# Nanobody substitutions at the interface with prefoldin subunit 4

The target is prefoldin subunit 4 from Saccharomycetales.

Target sequence: MDLLPEGKKNNTQVSFEDQQKINEFSKLIMRKDSLELELAKQRQEKEYLEDVSLEIELLDEEELVQYKIGDLFMLMKQSEVVEQLEKDSEIIDKTIDELESKESDLDGRLSELKTALYAKFGDNINLER

Starting nanobody, numbered sequentially along the chain: ELQLVESGGGLVQAGGSLTVSCAASGFRSYFYSMGWSRQAPGKERELVAGIFYFGNTNYADTVKGRFTISRDNAKNTLYLQMNSLKPEDTAMYYCARIKSALRLDLPADYWGQGTQVTVSG

Structure prediction before any mutation:
């Protein structure tokens, strides 16, 4: 985030409070970037569970499902697999909801800071990503 | 970043016991099947223990009854308890993540660096 380049006159003084808002805006952008990376990881795991669920839902409740890793395997009823997938989907959904709520809070504060800084500095400041 | 970090290896006398662990980060290990493989010098890597997505376990015949795989979901950590160790158990032990696919036998998509277990005697 930058004020006008050297050589242009700025008829609006930058107070300590204004600098604090600029610093907070930068800090919150970094926190939002980190949060978005975490959301992407959670959504990727959700997609993985959905892919597994799609495979399972094609089978009857009483069908035995073979899970295999290398030469090791096990058999499990379709209904037991579905039950575990539902539990794990709840875990990931709760995590995503919490992160989305935090992102909404960040967006609200970022919008407040953006509005205040643009109202005072106009096109003398760039807060766009 | 996805990581698997093994620890707990070392030197142990024949007949002894040792627990190795694998800390997972960047993903929930209990959403996947996980396994322990080992590789002795001059031998191919072999899967010795697996814990399936649903918590059921299975073992290679060579370690059945002596090794126990488990996991702690809260710590995102996989364990291998090795009892009644023999010199032929000497190997580098690797933790692996394996996607749970019903109709495809997918290879492990992440491994750790391994932890050395050496059984003397």
């Amino acid at each position: 985030m930058d004020l006008l380049p050297e050589g242009k006159k700025n008829n609006t003084q930058v107070s300590f409070e204004d600098q604090q808002k600029i610093n907070e805006f930068s800090k919150l952008i970094m926190r939002k970037d980190s949060l978005e990376l975490e959301l992407a990881k959670q959504r990727q795991e959700k997609e993985y569970l959905e892919d597994v669920s799609l495979e399972i839902e094609l089978l009857d409740e009483e069908e035995l499902v073979q899970y295999k890793i290398g030469d090791l395997f096990m058999l499990m009823k379709q209904s037991e697999v579905v039950e575990q997938l539902e539990k794990d989907s709840e875990i990931i959904d709760k995590t995503i909801d919490e992160l989305e709520s935090k992102e909404s809070d960040l967006d609200g504060r970022l919008s407040e800071l953006k509005t205040a800084l643009y109202a005072k500095f106009g096109d003398n400041i760039n807060l766009e990503r | 970043e996805l990581q698997l970090v093994e620890s707990g290896g070392g030197l142990v006398q024949a007949g002894g016991s040792l627990t190795v662990s694998c800390a997972a980060s960047g993903f929930r290990s209990y959403f996947y099947s996980m396994g322990w493989s080992r590789q002795a010098p001059g031998k191919e890597r072999e899967l010795v223990a697996g814990i399936f997505y649903f918590g059921n376990t299975n073992y290679a015949d060579t370690v059945k009854g002596r090794f126990t795989i488990s996991r702690d979901n809260a710590k995102n950590t996989l364990y291998l308890q090795m009892n009644s160790l023999k010199p032929e158990d000497t190997a580098m032990y690797y933790c692996a993540r394996i996607k749970s696919a019903l109709r495809l036998d997918l290879p492990a998509d992440y491994w750790g660096q391994g932890t050395q277990v050496t059984v003397s005697g």

All structures and changes in binding described here are computational predictions, not laboratory measurements.

## The aromatic residues of CDR1 and CDR2

Y32N underperforms the starting design, the first parent, in silico. In CDR1, Y32 rests against Y48 on a target helix. Asparagine probably offers too little surface to replace this contact between rings, although the variant cannot be placed reliably on the target.

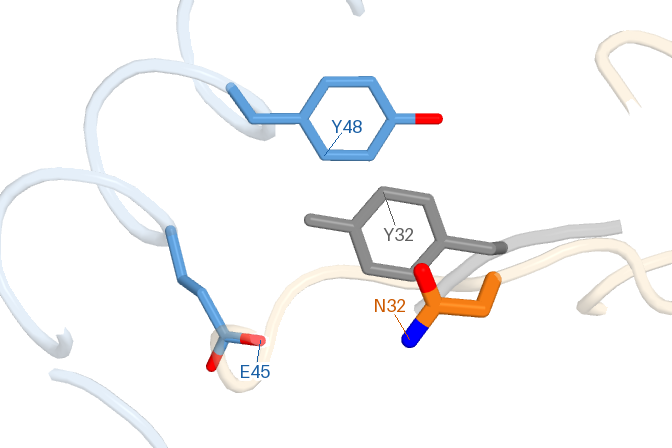
Y32N overlaid on the parent pose, with the old side chain gray, the new one orange and target residues E45 and Y48 blue. The close-ups each come from a single predicted structure, whose polar contacts are dashed; the description keeps to bonds found in a majority of the models.

F52Y+Y53S underperforms by a wide margin. In CDR2, F52 lies across target strand residues Y67, K68, I69, L72, F73 and M74, while binder Y53 meets target Q84 and L85 and hydrogen-bonds to D88. No dependable complex is predicted. Either adding a hydroxyl to a largely nonpolar patch or removing the neighbouring ring could be responsible.

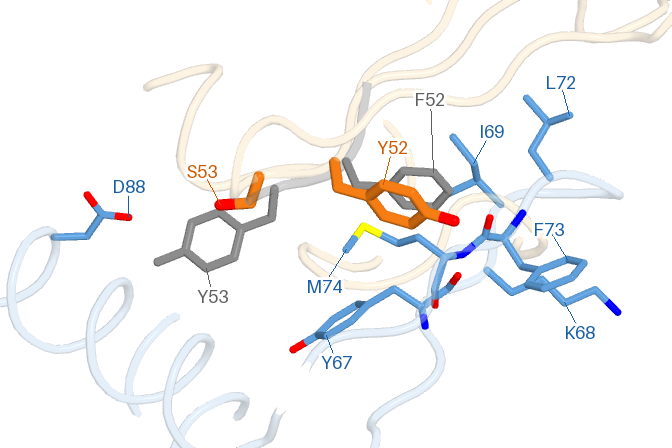
F52Y+Y53S overlaid on the parent pose, near target Y67, I69, F73, M74 and D88.

Y32W+L102M also underperforms. It enlarges the ring facing target Y48 and replaces the CDR3 leucine that nestles among target E55, I56, V65 and Y67. Both substitutions keep hydrophobic surface, suggesting that shape matters, but the pose is too uncertain to locate the problem.

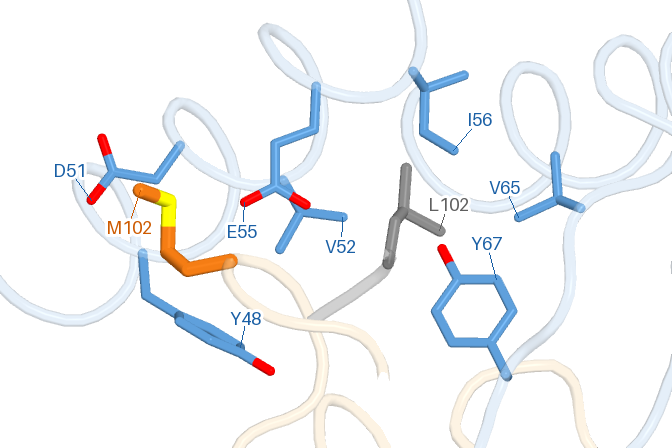
L102M superposed on the parent, among target E55, I56, V65 and Y67.

F31R strongly underperforms the parent and yields no reliable pose. Binder F31 sits against target helix residues E45, L49 and D88. Arginine might seem suited to the two acids, but the result suggests that nonpolar packing around target L49 matters more than complementary charge.

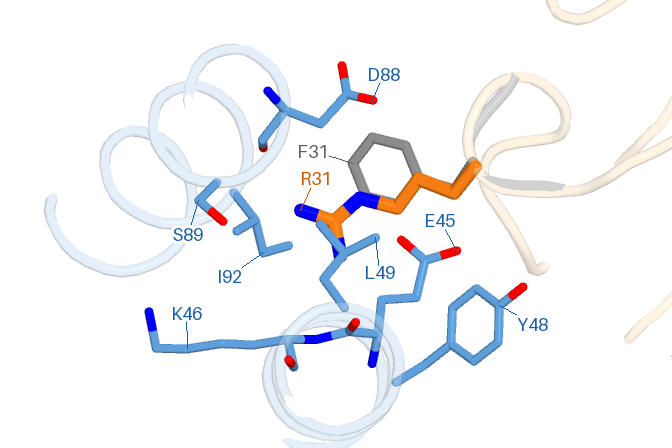
F31R overlaid on the parent pose, beside target E45, L49, D88 and I92.

With F52W+N58I, the design underperforms. A larger ring must fit the strand patch, and isoleucine cannot make the side-chain hydrogen bond from binder N58 to the backbone of target F73. Either could be costly, and the modelled placement is too doubtful to distinguish them.

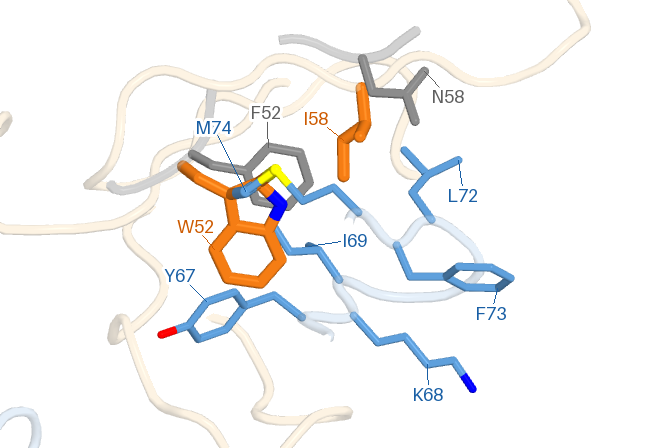
F52W+N58I with target Y67, K68, I69, L72, F73 and M74.

Y32P+I98W underperforms as well, without a well-defined complex. Proline removes the ring next to target Y48 and constrains CDR1, while tryptophan may crowd the spot where I98 of CDR3 meets target I69.

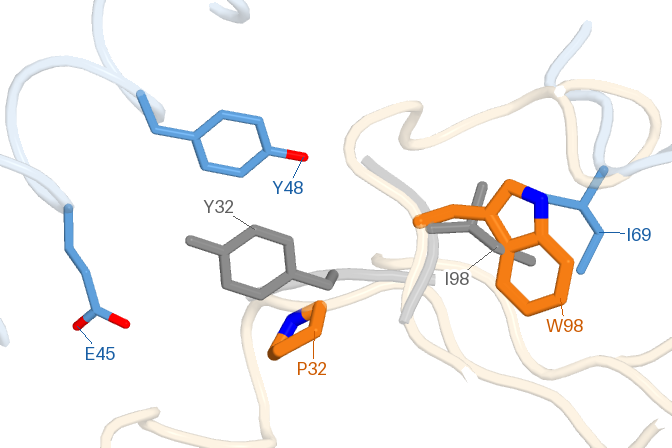
Y32P+I98W superposed on the parent, near target E45, Y48 and I69.

F54G+A101E underperforms heavily. Binder F54 covers target Y67, M74, M76, V81 and Q84, whereas binder A101 only grazes target E55. The new contacts are unresolved, but lost packing and repulsion between glutamates are both plausible causes. The starting design remains the parent.

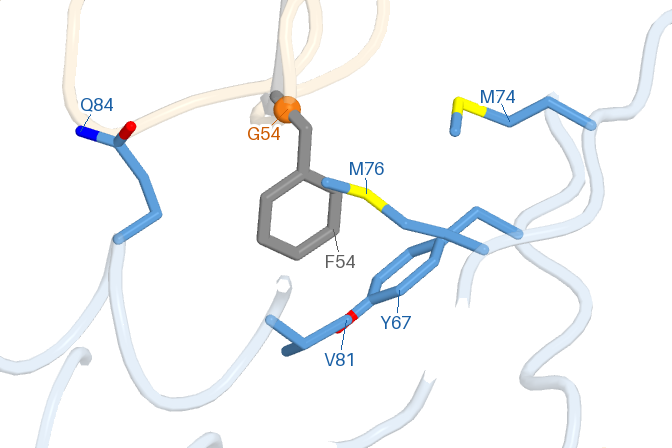
F54G overlaid on the parent pose, with target Y67, M74, M76, V81 and Q84.

## CDR3 and the outer contacts of CDR2

A101P+R103N outperforms the parent in silico. Proline reaches target Y48 and Y67, while position 103 goes from brushing target E55 and L59 to having no stable contact. Binder L102 and D105 gain contacts with target V52 and K68, respectively, although binder K99 loses its packing against target Y48 and S100 its backbone hydrogen bond there. CDR3 appears to settle differently, and neither substitution can be credited alone. Both are carried forward.

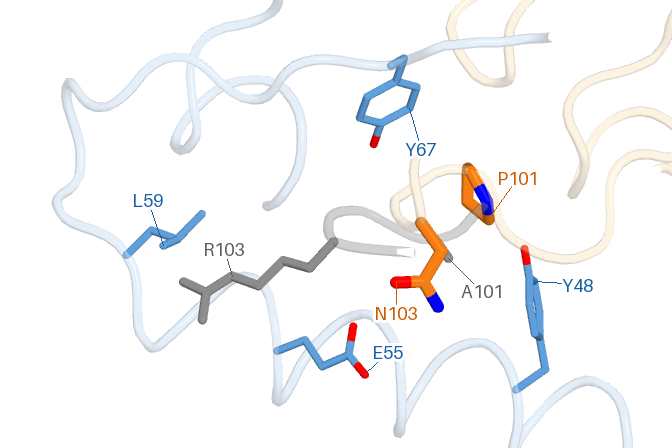
A101P+R103N with target Y48, E55, L59 and Y67.

Against this new parent, N58A+P101A underperforms. Binder A58 still touches target L72 but lacks the hydrogen bond to the F73 backbone. Binder A101 meets target V52 instead of Y48 and Y67, and binder L102 loses its own contact with V52. The missing hydrogen bond is a plausible cost, though the pair does not isolate it.

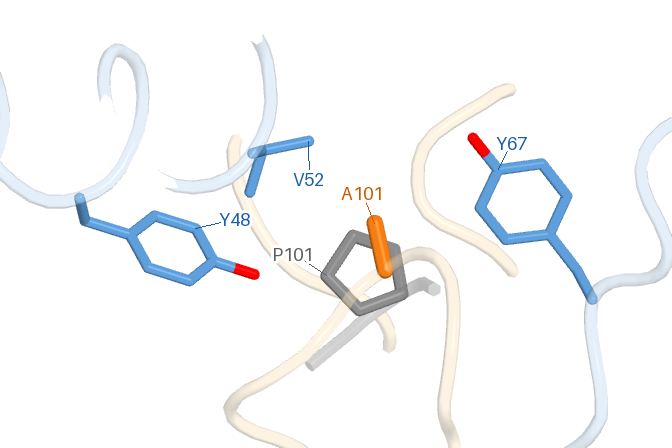
P101A beside target Y48, V52 and Y67.

F54M alone outperforms the parent and is retained. Methionine keeps the contacts with target M76, V81 and Q84, gives up Y67 and adds E80. Its flexible, nonpolar chain may fit better than a rigid ring where strand meets helix. Elsewhere, binder K99 regains target Y48 and adds a backbone hydrogen bond to it, while binder L102 loses target V52 and Y67.

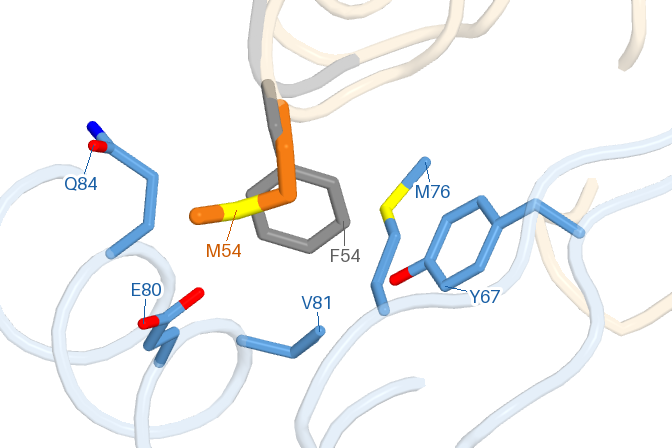
F54M among target Y67, M76, E80, V81 and Q84.

## Loop contacts across the helices and strands

Y53Q+T57E greatly underperforms the M54 parent, with no trustworthy pose. Binder Y53 contacts target Y67, Q84, L85 and D88, whereas binder T57 lies at the margin near target M74. Glutamine can hydrogen-bond but lacks an aromatic face, which may explain the loss; the added charge at 57 could also contribute.

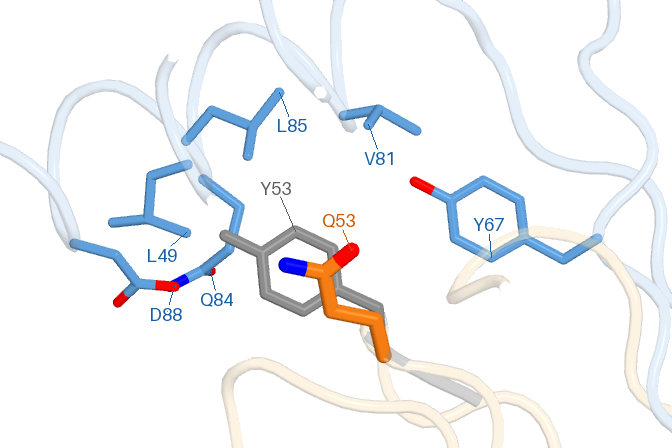
Y53Q superposed on the parent, near target Y67, V81, Q84, L85 and D88.

Y53R+L104P likewise underperforms severely, and its placement is uncertain. Despite the nearby target D88, arginine may be poorly accommodated beside target Y67 and L85. Proline also replaces a CDR3 leucine that leans on target K68, and could distort that loop.

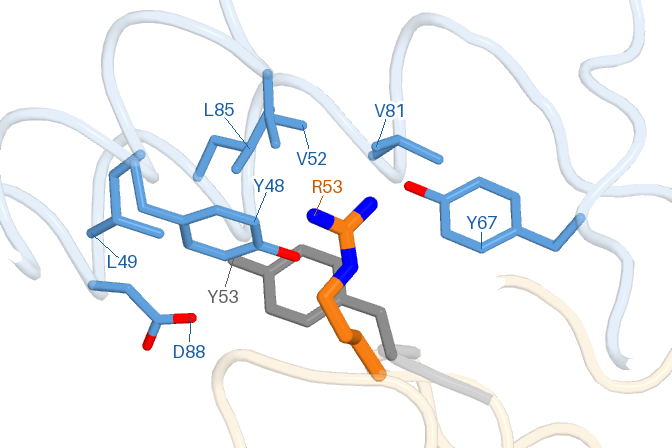
Y53R overlaid on the parent pose, with target L49, Y67, V81, L85 and D88.

R28K+F52N underperforms by a large margin. In CDR1, R28 forms a salt bridge with target E45 and hydrogen bonds with target Q42 and T95. Lysine keeps the charge but not the branched array of donors, and asparagine removes the ring covering the strand patch. Without a credible pose, the two effects remain unresolved.

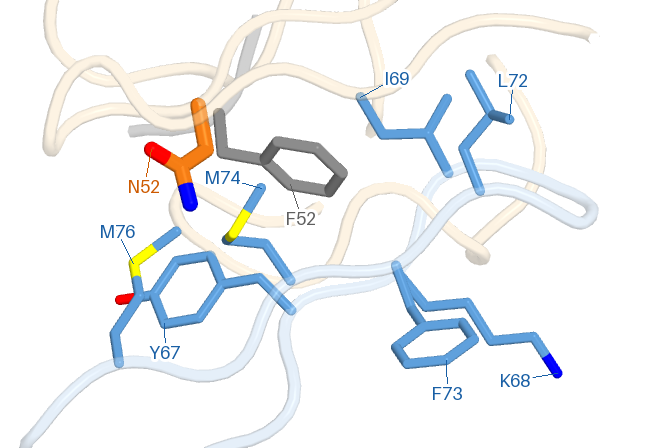
F52N superposed on the parent, against target Y67, K68, I69, L72, F73, M74 and M76.

R28K+P101V also underperforms sharply and cannot be positioned with confidence. Valine replaces the proline that touches target V52 and Y67 in this parent. The recurrence of R28K suggests that the arginine network matters, but lysine is not tested alone.

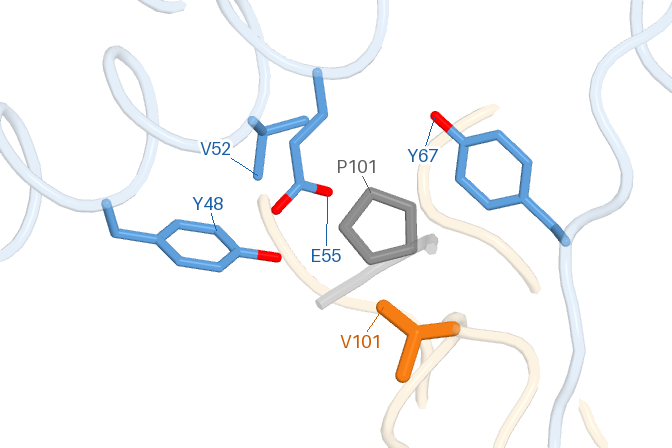
P101V overlaid on the parent pose, near target Y48, V52, E55 and Y67.

F31M+P101A performs on a par with the parent and is not kept. Binder M31 retains target D88 and exchanges E45 and L49 for I92, while binder A101 still touches target V52 and Y67. Binder N103 gains a backbone-to-backbone hydrogen bond with target Q66, and binder D105 loses a salt bridge to target K68. In combination, these nonpolar replacements appear to be tolerated.

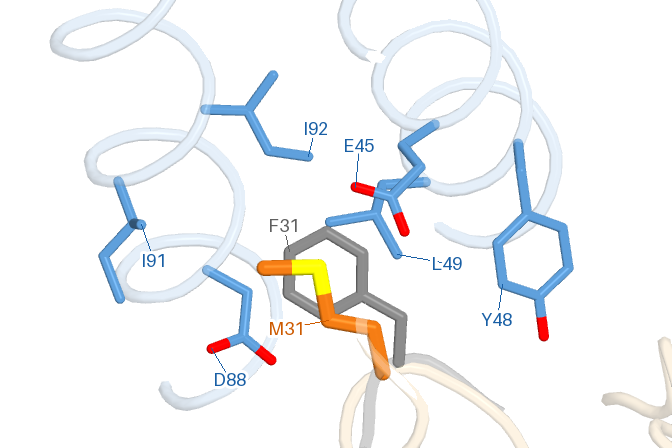
F31M with target E45, Y48, L49, D88, I91 and I92.

Y53F+P101A outperforms the parent in silico, and both substitutions are adopted. Binder F53 keeps target Y67 and gains V81, relinquishing Q84, L85 and D88, including the hydrogen bond. Binder A101 makes only glancing contact, but S100 now touches target Y67, and binder S100 and L102 form backbone hydrogen bonds with target Y48 and E55, respectively. Also lost are binder F52's contact with target L72, K99's hydrogen bond to target Y48 and D105's salt bridge to target K68. The ring at 53 seems more important than its hydroxyl, although the gain may also reflect the shift in CDR3.

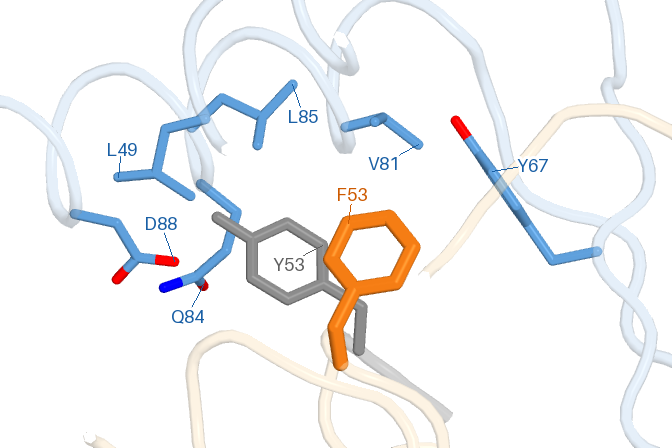
Y53F among target L49, Y67, V81, Q84, L85 and D88.

## The whole interface

The best design carries Y53F+F54M+R103N, with position 101 back at alanine. It far outperforms the start in silico, and its interface is predicted with confidence.

Final sequence: ELQLVESGGGLVQAGGSLTVSCAASGFRSYFYSMGWSRQAPGKERELVAGIFFMGNTNYADTVKGRFTISRDNAKNTLYLQMNSLKPEDTAMYYCARIKSALNLDLPADYWGQGTQVTVSG

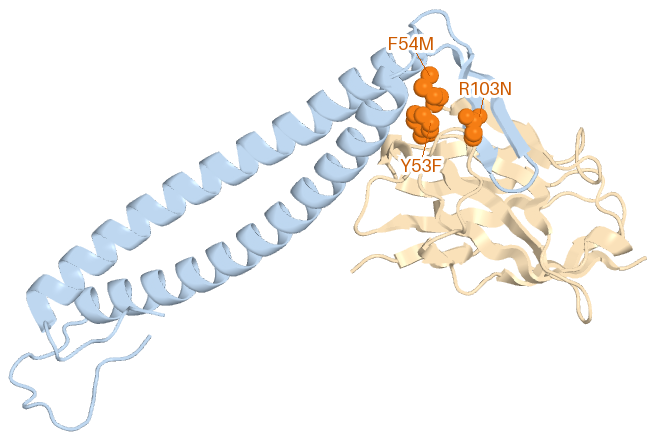
The final complex, with the target pale blue, the binder pale orange and the side chains changed by Y53F+F54M+R103N as orange spheres.

The predictions favor a nonpolar CDR2 core: F52 across the target strands, F53 against target Y67 and V81, and a flexible M54 beside target M76 and V81. Binder N58 adds a hydrogen bond to the strand backbone. Along the helices, they favor arginine at binder position 28 for target Q42, E45 and T95, a sizeable nonpolar residue at 31, and tyrosine at 32 against target Y48. In CDR3, the preferred arrangement has alanine or proline at 101 and leucine at 102 against target I56 and V65, and the best design makes backbone hydrogen bonds with target Y48, E55 and Q66.

The models disfavor arginine at binder position 31 and asparagine at 32. Paired substitutions argue, less directly, against replacing binder R28, F52 or N58, putting serine, glutamine or arginine at 53, or removing the side chain at 54. Near this target's acidic residues, preserving hydrophobic packing is expected to serve binding better than trading it for positive charge.